Q: The target is a type II toxin-antitoxin system RelE/ParE family toxin from Devosia sp.

Target sequence: MRLKLSPAAKEDIYKTHEFGALAFGTRQADLYVDHLMDTLARVEQFPEAARERDEVAPPIRLWPYASHSICYRIEGDIVWVVRILHHSMDWRTEV

Starting nanobody, numbered sequentially: DVQLVESGGGLVQPGGSLRLSCAASESISSFDFMAWYRQGPGEQRELVAVIFDDGITYYADSVKGRFTISRDNAKNMVYLLMSNLRPEDTAVYYCNRDSDGPWGQGTQVTVSS

Here is the predicted structure of the unmutated complex.
Amino acid sequence: MRLKLSPAAKEDIYKTHEFGALAFGTRQADLYVDHLMDTLARVEQFPEAARERDEVAPPIRLWPYASHSICYRIEGDIVWVVRILHHSMDWRTEV
Amino acid sequence: DVQLVESGGGLVQPGGSLRLSCAASESISSFDFMAWYRQGPGEQRELVAVIFDDGITYYADSVKGRFTISRDNAKNMVYLLMSNLRPEDTAVYYCNRDSDGPWGQGTQVTVSS
């Protein structure tokens, strides 16, 4: 399996750090992103650990990470990370 | 398993520059991102910089503006250009894509007057 991030998911990482730096300081924001990258590596290794959600088409998987969900799909040998969304957002409209 | 060999570390004075290299045993073009980490004396390993396959980069705030990550997929290499080095940059530097490992031996960077 190969993990691929959409351009939107990459922007989500950048915006997550930016918000975290303003809210909690740069050191905490750096740590949050550090652990987010580790979590992405785990999703690449075990992509079927999160169940498919049928509320959208095509179905999506949500891997929880702290205050965010990693939203992804498995397409052949590719793990497509579509978005990385804060829990306050409606993921059904964002994927 | 992927083997990663870091090199280019050394002893430099504050304000100096170093270029670290990471050679991977497998093609890095199949990986969406590669990263540099560092671990200072008595500290936890921390993320320093990330580079994605489309060239988008991300930096920890402590190194932003001083460090530049790059990758050369044809040569299967990742680089970290470090400039304006400070004593707090003293650490063993590692490249990786998975914080659970496997880790290489790392390359020591020591910034001391």

A: All structures and outcomes here are computed predictions, and none has been checked by experiment.

Q: The first round makes F52Y in the binder's CDR2, with D98I and D100Y in CDR3. How does it do?

A: It scores far below the starting design. Originally, F52 rests against the target's K10, D98 against its A41, and D100 grazes its R42. The variant has no reliable pose, so its contacts cannot explain the drop.

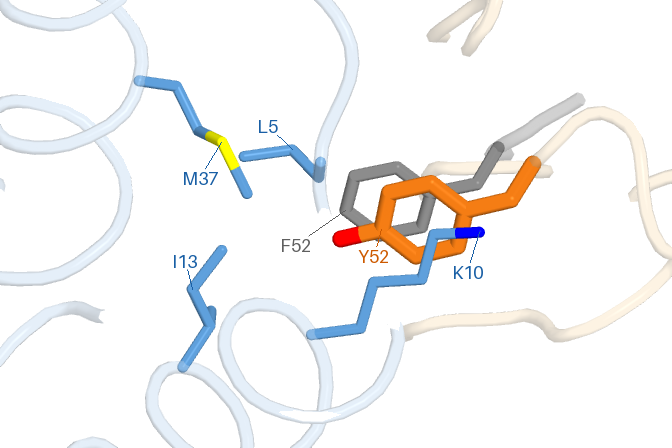
F52Y near target L5, K10, I13 and M37, with the old side chain gray, the new one orange and target residues blue. Each close-up shows one of several predicted models, with close polar atoms joined by dashes; the text goes by what most predictions agree on, which may be fewer bonds.

Q: What about S30K and F33M in CDR1, with D54N in CDR2?

A: This also scores far below the start, and cannot be placed with confidence. S30 only brushes the target's R2, but F33 lies against its M37 and D54 forms a salt bridge with its K10. Losing the ring or the negative charge may be costly.

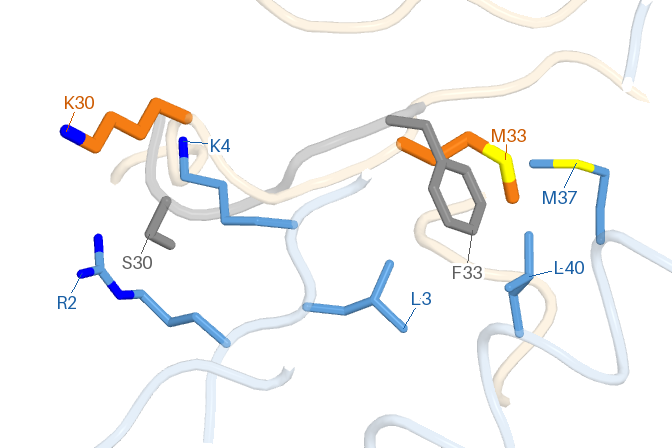
F33M and S30K overlaid on the earlier pose, near target R2, K4 and M37.

Q: And D32W with F52Y?

A: The pair scores far below the start, with no dependable pose. The binder's D32 hydrogen-bonds to the backbone of target L5 and pairs with target K10. A bulky, neutral tryptophan cannot supply that salt bridge, though F52Y may share the blame.

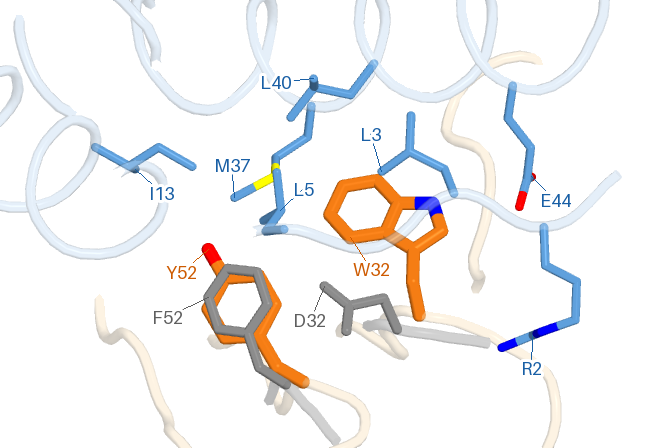
D32W and F52Y beside target L3, L5, I13 and M37.

Q: What comes of S30N, F52L and S99E?

A: They score far below the starting design, which stays. Leucine removes the aromatic ring beside target K10, while glutamate puts a negative charge where serine hydrogen-bonds to target D38. Repulsion is plausible, but the new pose is too uncertain to tell.

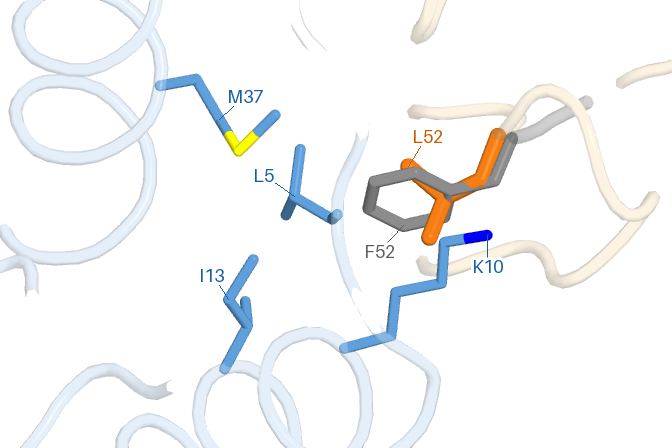
F52L overlaid on the earlier pose, near target L5, K10, I13 and M37.

Q: How do I56G in CDR2 and D98P and D100Y in CDR3 fare?

A: They score far above the start, and all three carry forward. The contacts do not explain why. Positions 56 and 100 lose light contact with target K10 and R42, and P98 only grazes target A41. The binder's D32 gains packing against target L3, while its Y58 and S99 lose hydrogen bonds. Glycine and proline may favor different loop shapes.

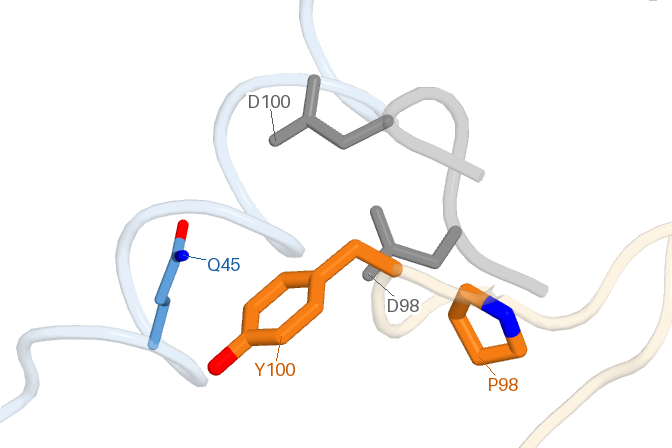
D98P and D100Y near target Q45, with the old binder overlaid on the new pose.

Q: From there, what do S30A, F31R and D53G do?

A: The variant scores far below the best design so far and lacks a trustworthy pose. Beforehand, the backbone of S30 hydrogen-bonds to target K4, F31 has no lasting contact, and D53 forms salt bridges with target K4 and K10. Removing that acid is a plausible cost, as is adding arginine near a basic patch.

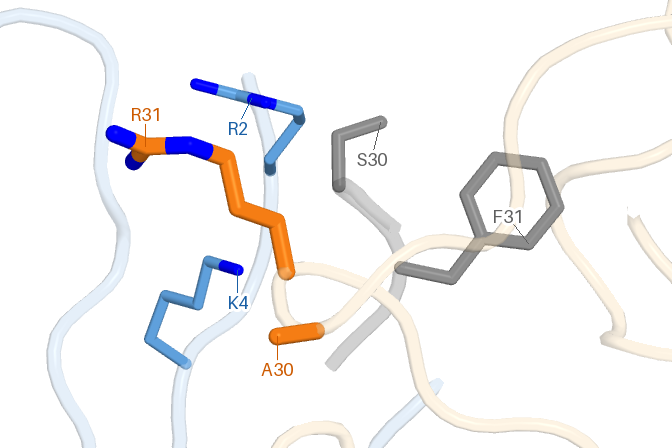
F31R and S30A overlaid on the earlier pose, beside target R2 and K4.

Q: What about F33Y, F52W and Y100D?

A: This scores above the best design so far and replaces it. Y33 keeps the contact with target M37. Where F52 touches the target's L5 and K10, W52 also reaches its I13 and M37 and hydrogen-bonds to its Y14. The larger ring plausibly fills this mostly hydrophobic patch better, perhaps offsetting D100's like charge near target E44, but no mutation is isolated.

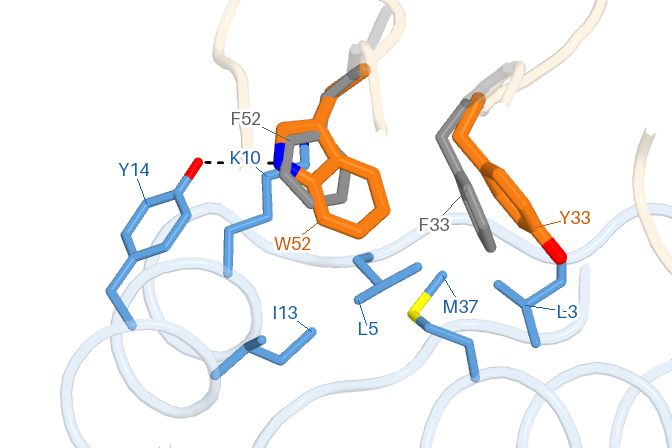
F52W and F33Y among target L5, K10, I13, Y14 and M37.

Q: The next round brings D32L, Y58F and S99V. What happens?

A: It scores far below the best design so far. L32 still lies along the target's strand but loses the hydrogen bond to its L5 backbone. F58 retains packing against target Y14, H17 and V33, while V99 gives up serine's hydrogen bond to target E44. Losing these polar groups may explain the drop.

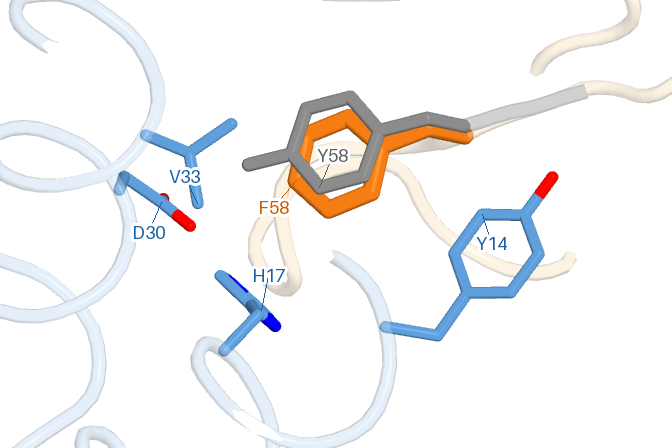
Y58F beside target Y14, H17, D30 and V33.

Q: And Y33I, D54T and R97K?

A: Together they score far below the best design so far. I33 touches target L5 instead of M37, and T54 loses the salt bridge to target K10. K97 preserves the one to target E44, so the other two mutations look likelier causes.

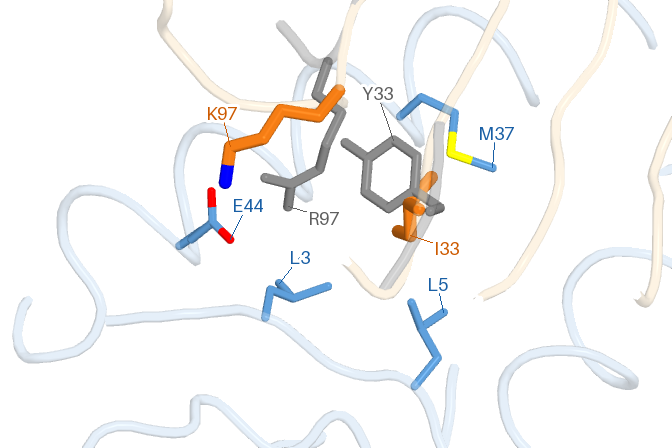
Y33I and R97K with target L3, L5, M37 and E44.

Q: What do S99N and D100Y do in CDR3?

A: They score far above the best design so far, and both are kept. Like serine, N99 hydrogen-bonds to target E44, but it adds bonds to the target's Q45 and A41 backbone. An amide both donates and accepts hydrogen bonds, which may suit this polar stretch of helix. Y100 removes the negative charge near target E44 and leans on target R2. The gain comes despite binder D32 losing its bond to target L5.

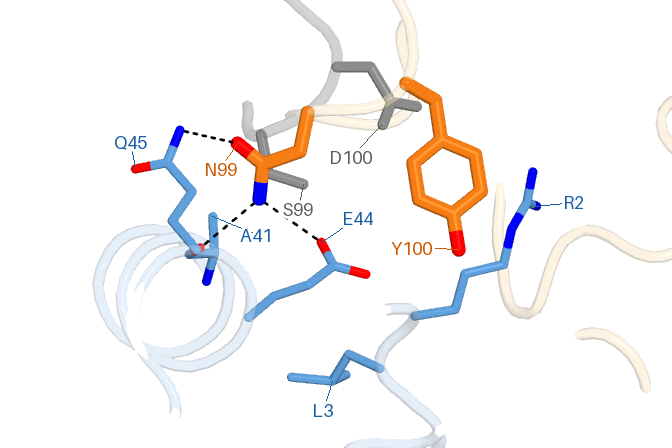
S99N and D100Y near target R2, A41, E44 and Q45.

Q: How about Y33W, W52L and Y58F?

A: That scores far below the best design so far, with no convincing placement. All three alter aromatic contacts: Y33 with target M37, W52 with the patch around target I13, and Y58 with target Y14, H17 and V33. Leucine lacks tryptophan's reach and hydrogen-bond donor, one possible cause.

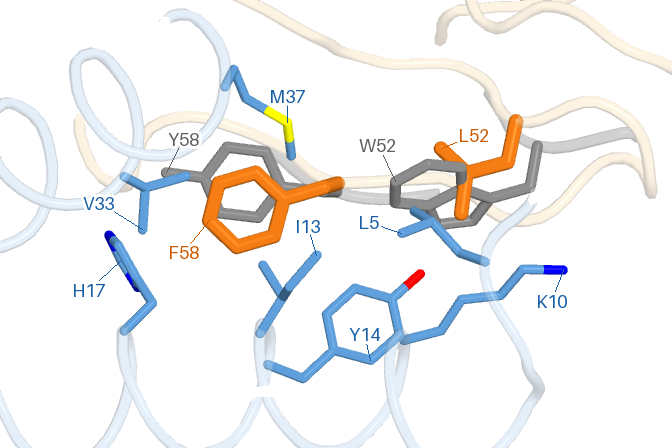
W52L and Y58F among target K10, I13, Y14, H17 and V33.

Q: What follows from G56T, Y58L and Y100D?

A: The result scores far below the best design so far. T56 loses glycine's faint contact with target Y14, and L58 no longer reaches target V33. The binder's W52 and T57 both lose hydrogen bonds to target Y14. D100 trades packing for a salt bridge with target R2, apparently too little to compensate.

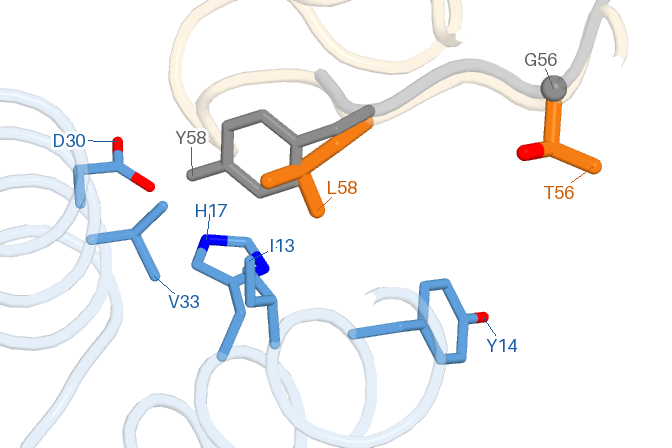
Y58L and G56T near target Y14, H17 and V33.

Q: And D53S, Y58R and N99S?

A: These score far below the best design so far, and the pose shifts. S53 loses the salt bridge to target K10. R58 pairs with the target's E11 and leaves its H17 and V33, while S99 bonds to its D34 instead of A41, E44 and Q45. New polar contacts need not mean a better fit.

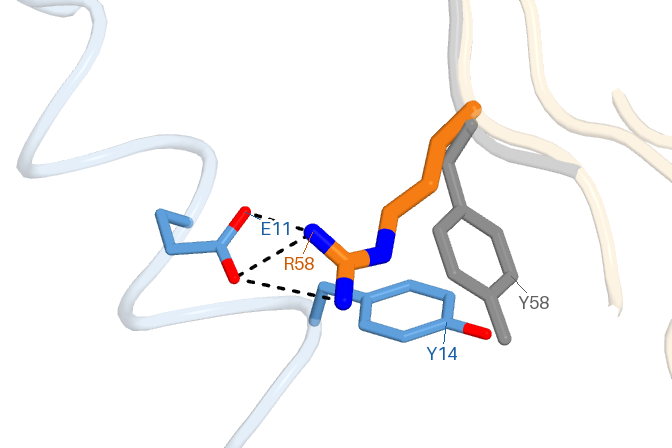
Y58R beside target E11 and Y14, with the old binder overlaid on the new pose.

Q: Where do D54E, Y59F and N99L land?

A: They score below the best design so far. E54 keeps the salt bridge to target K10, and F59 loses only a glancing contact with target H17. L99 rests on target A41 and R42 but cannot reproduce asparagine's hydrogen bonds, the likeliest cost.

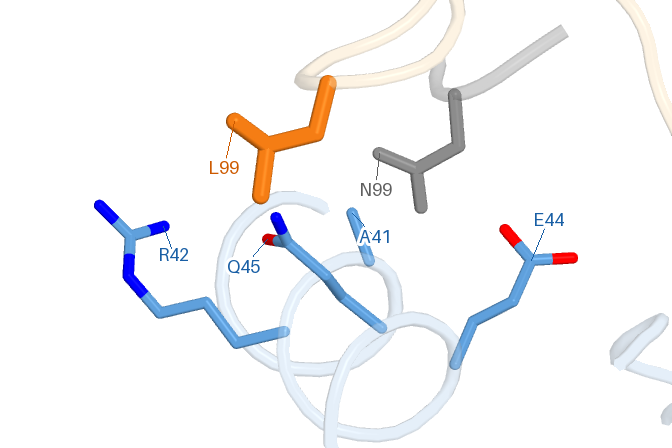
N99L with target A41, R42, E44 and Q45.

Q: What about D32R and G56R?

A: The pair scores far below the best design so far, without a reliable pose. D32 by now only brushes target L3 and K4, and G56 target Y14. Two long, positive side chains may crowd the interface or be repelled by the target's lysines.

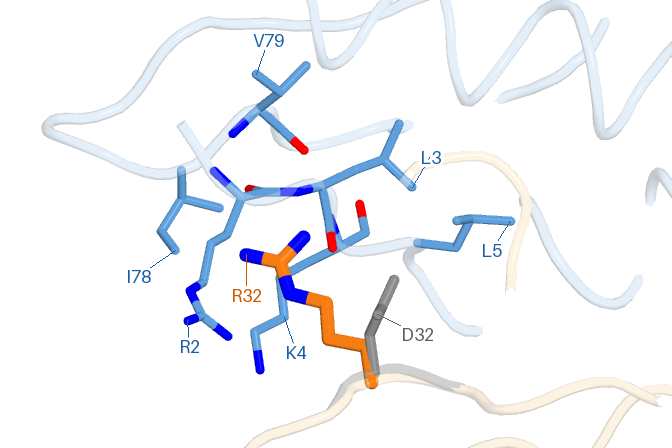
D32R overlaid on the earlier pose, near target R2, L3, K4 and L5.

Q: And T57F with Y100S?

A: This scores below the best design so far. F57 keeps the hydrogen bond to target Y14, which uses the binder's backbone. S100 loses tyrosine's packing against target R2, suggesting that the ring helps, though F57 could carry its own cost.

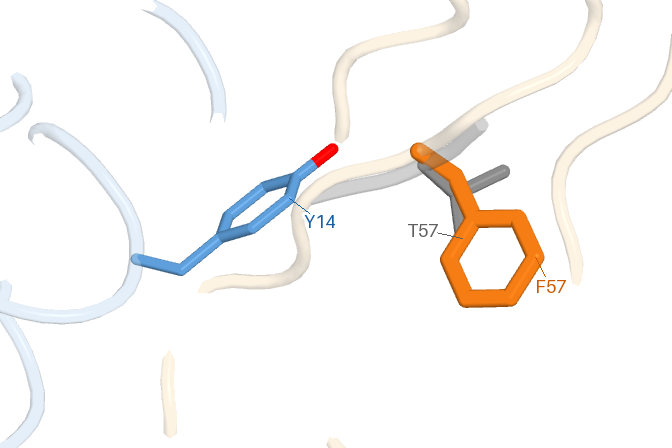
T57F beside target Y14.

Q: Which design is best overall?

A: The one carrying F33Y, F52W, I56G, D98P, S99N and D100Y. It scores far above the start and has a confidently predicted interface.

Its sequence: DVQLVESGGGLVQPGGSLRLSCAASESISSFDYMAWYRQGPGEQRELVAVIWDDGGTYYADSVKGRFTISRDNAKNMVYLLMSNLRPEDTAVYYCNRPNYGPWGQGTQVTVSS

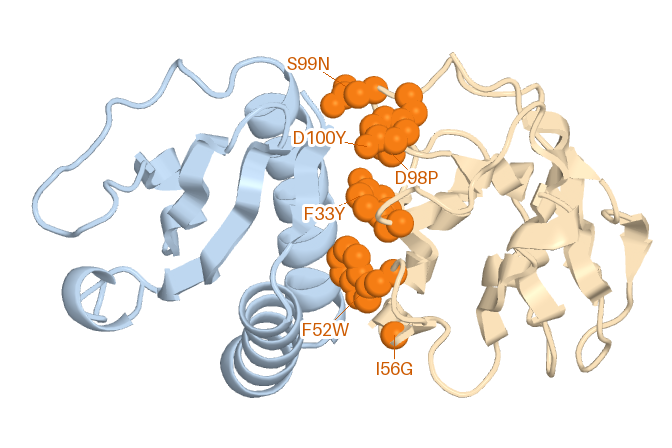
The final complex, with the target pale blue, the binder pale orange and side chains that differ from the start as orange spheres.

Q: What does this target want from a binder?

A: Mutations always come in groups here, so individual preferences are inferred. The predictions favor aromatic rings against the target's helices: binder Y33 on target M37, W52 across the patch from target L5 to M37 with a hydrogen bond to its Y14, and Y58 on target Y14, H17 and V33.

They also favor complementary charges, with binder D53 and D54 at target K10 and binder R97 at target E44. CDR3 does best with an amide at 99, bonding to target A41, E44 and Q45, and tyrosine at 100 against target R2. The binder's G56 and P98 accompany a large gain despite little contact. Its framework contributes too, through L47 at target D34 and M37 and residues 60 to 62 at target D30, though these positions are never varied.

The predictions argue against replacing the rings at binder positions 33, 52 and 58 with nonaromatic side chains, neutralizing 53 or 54, making 99 hydrophobic, or putting a bulky hydrophobic or positive residue at 32.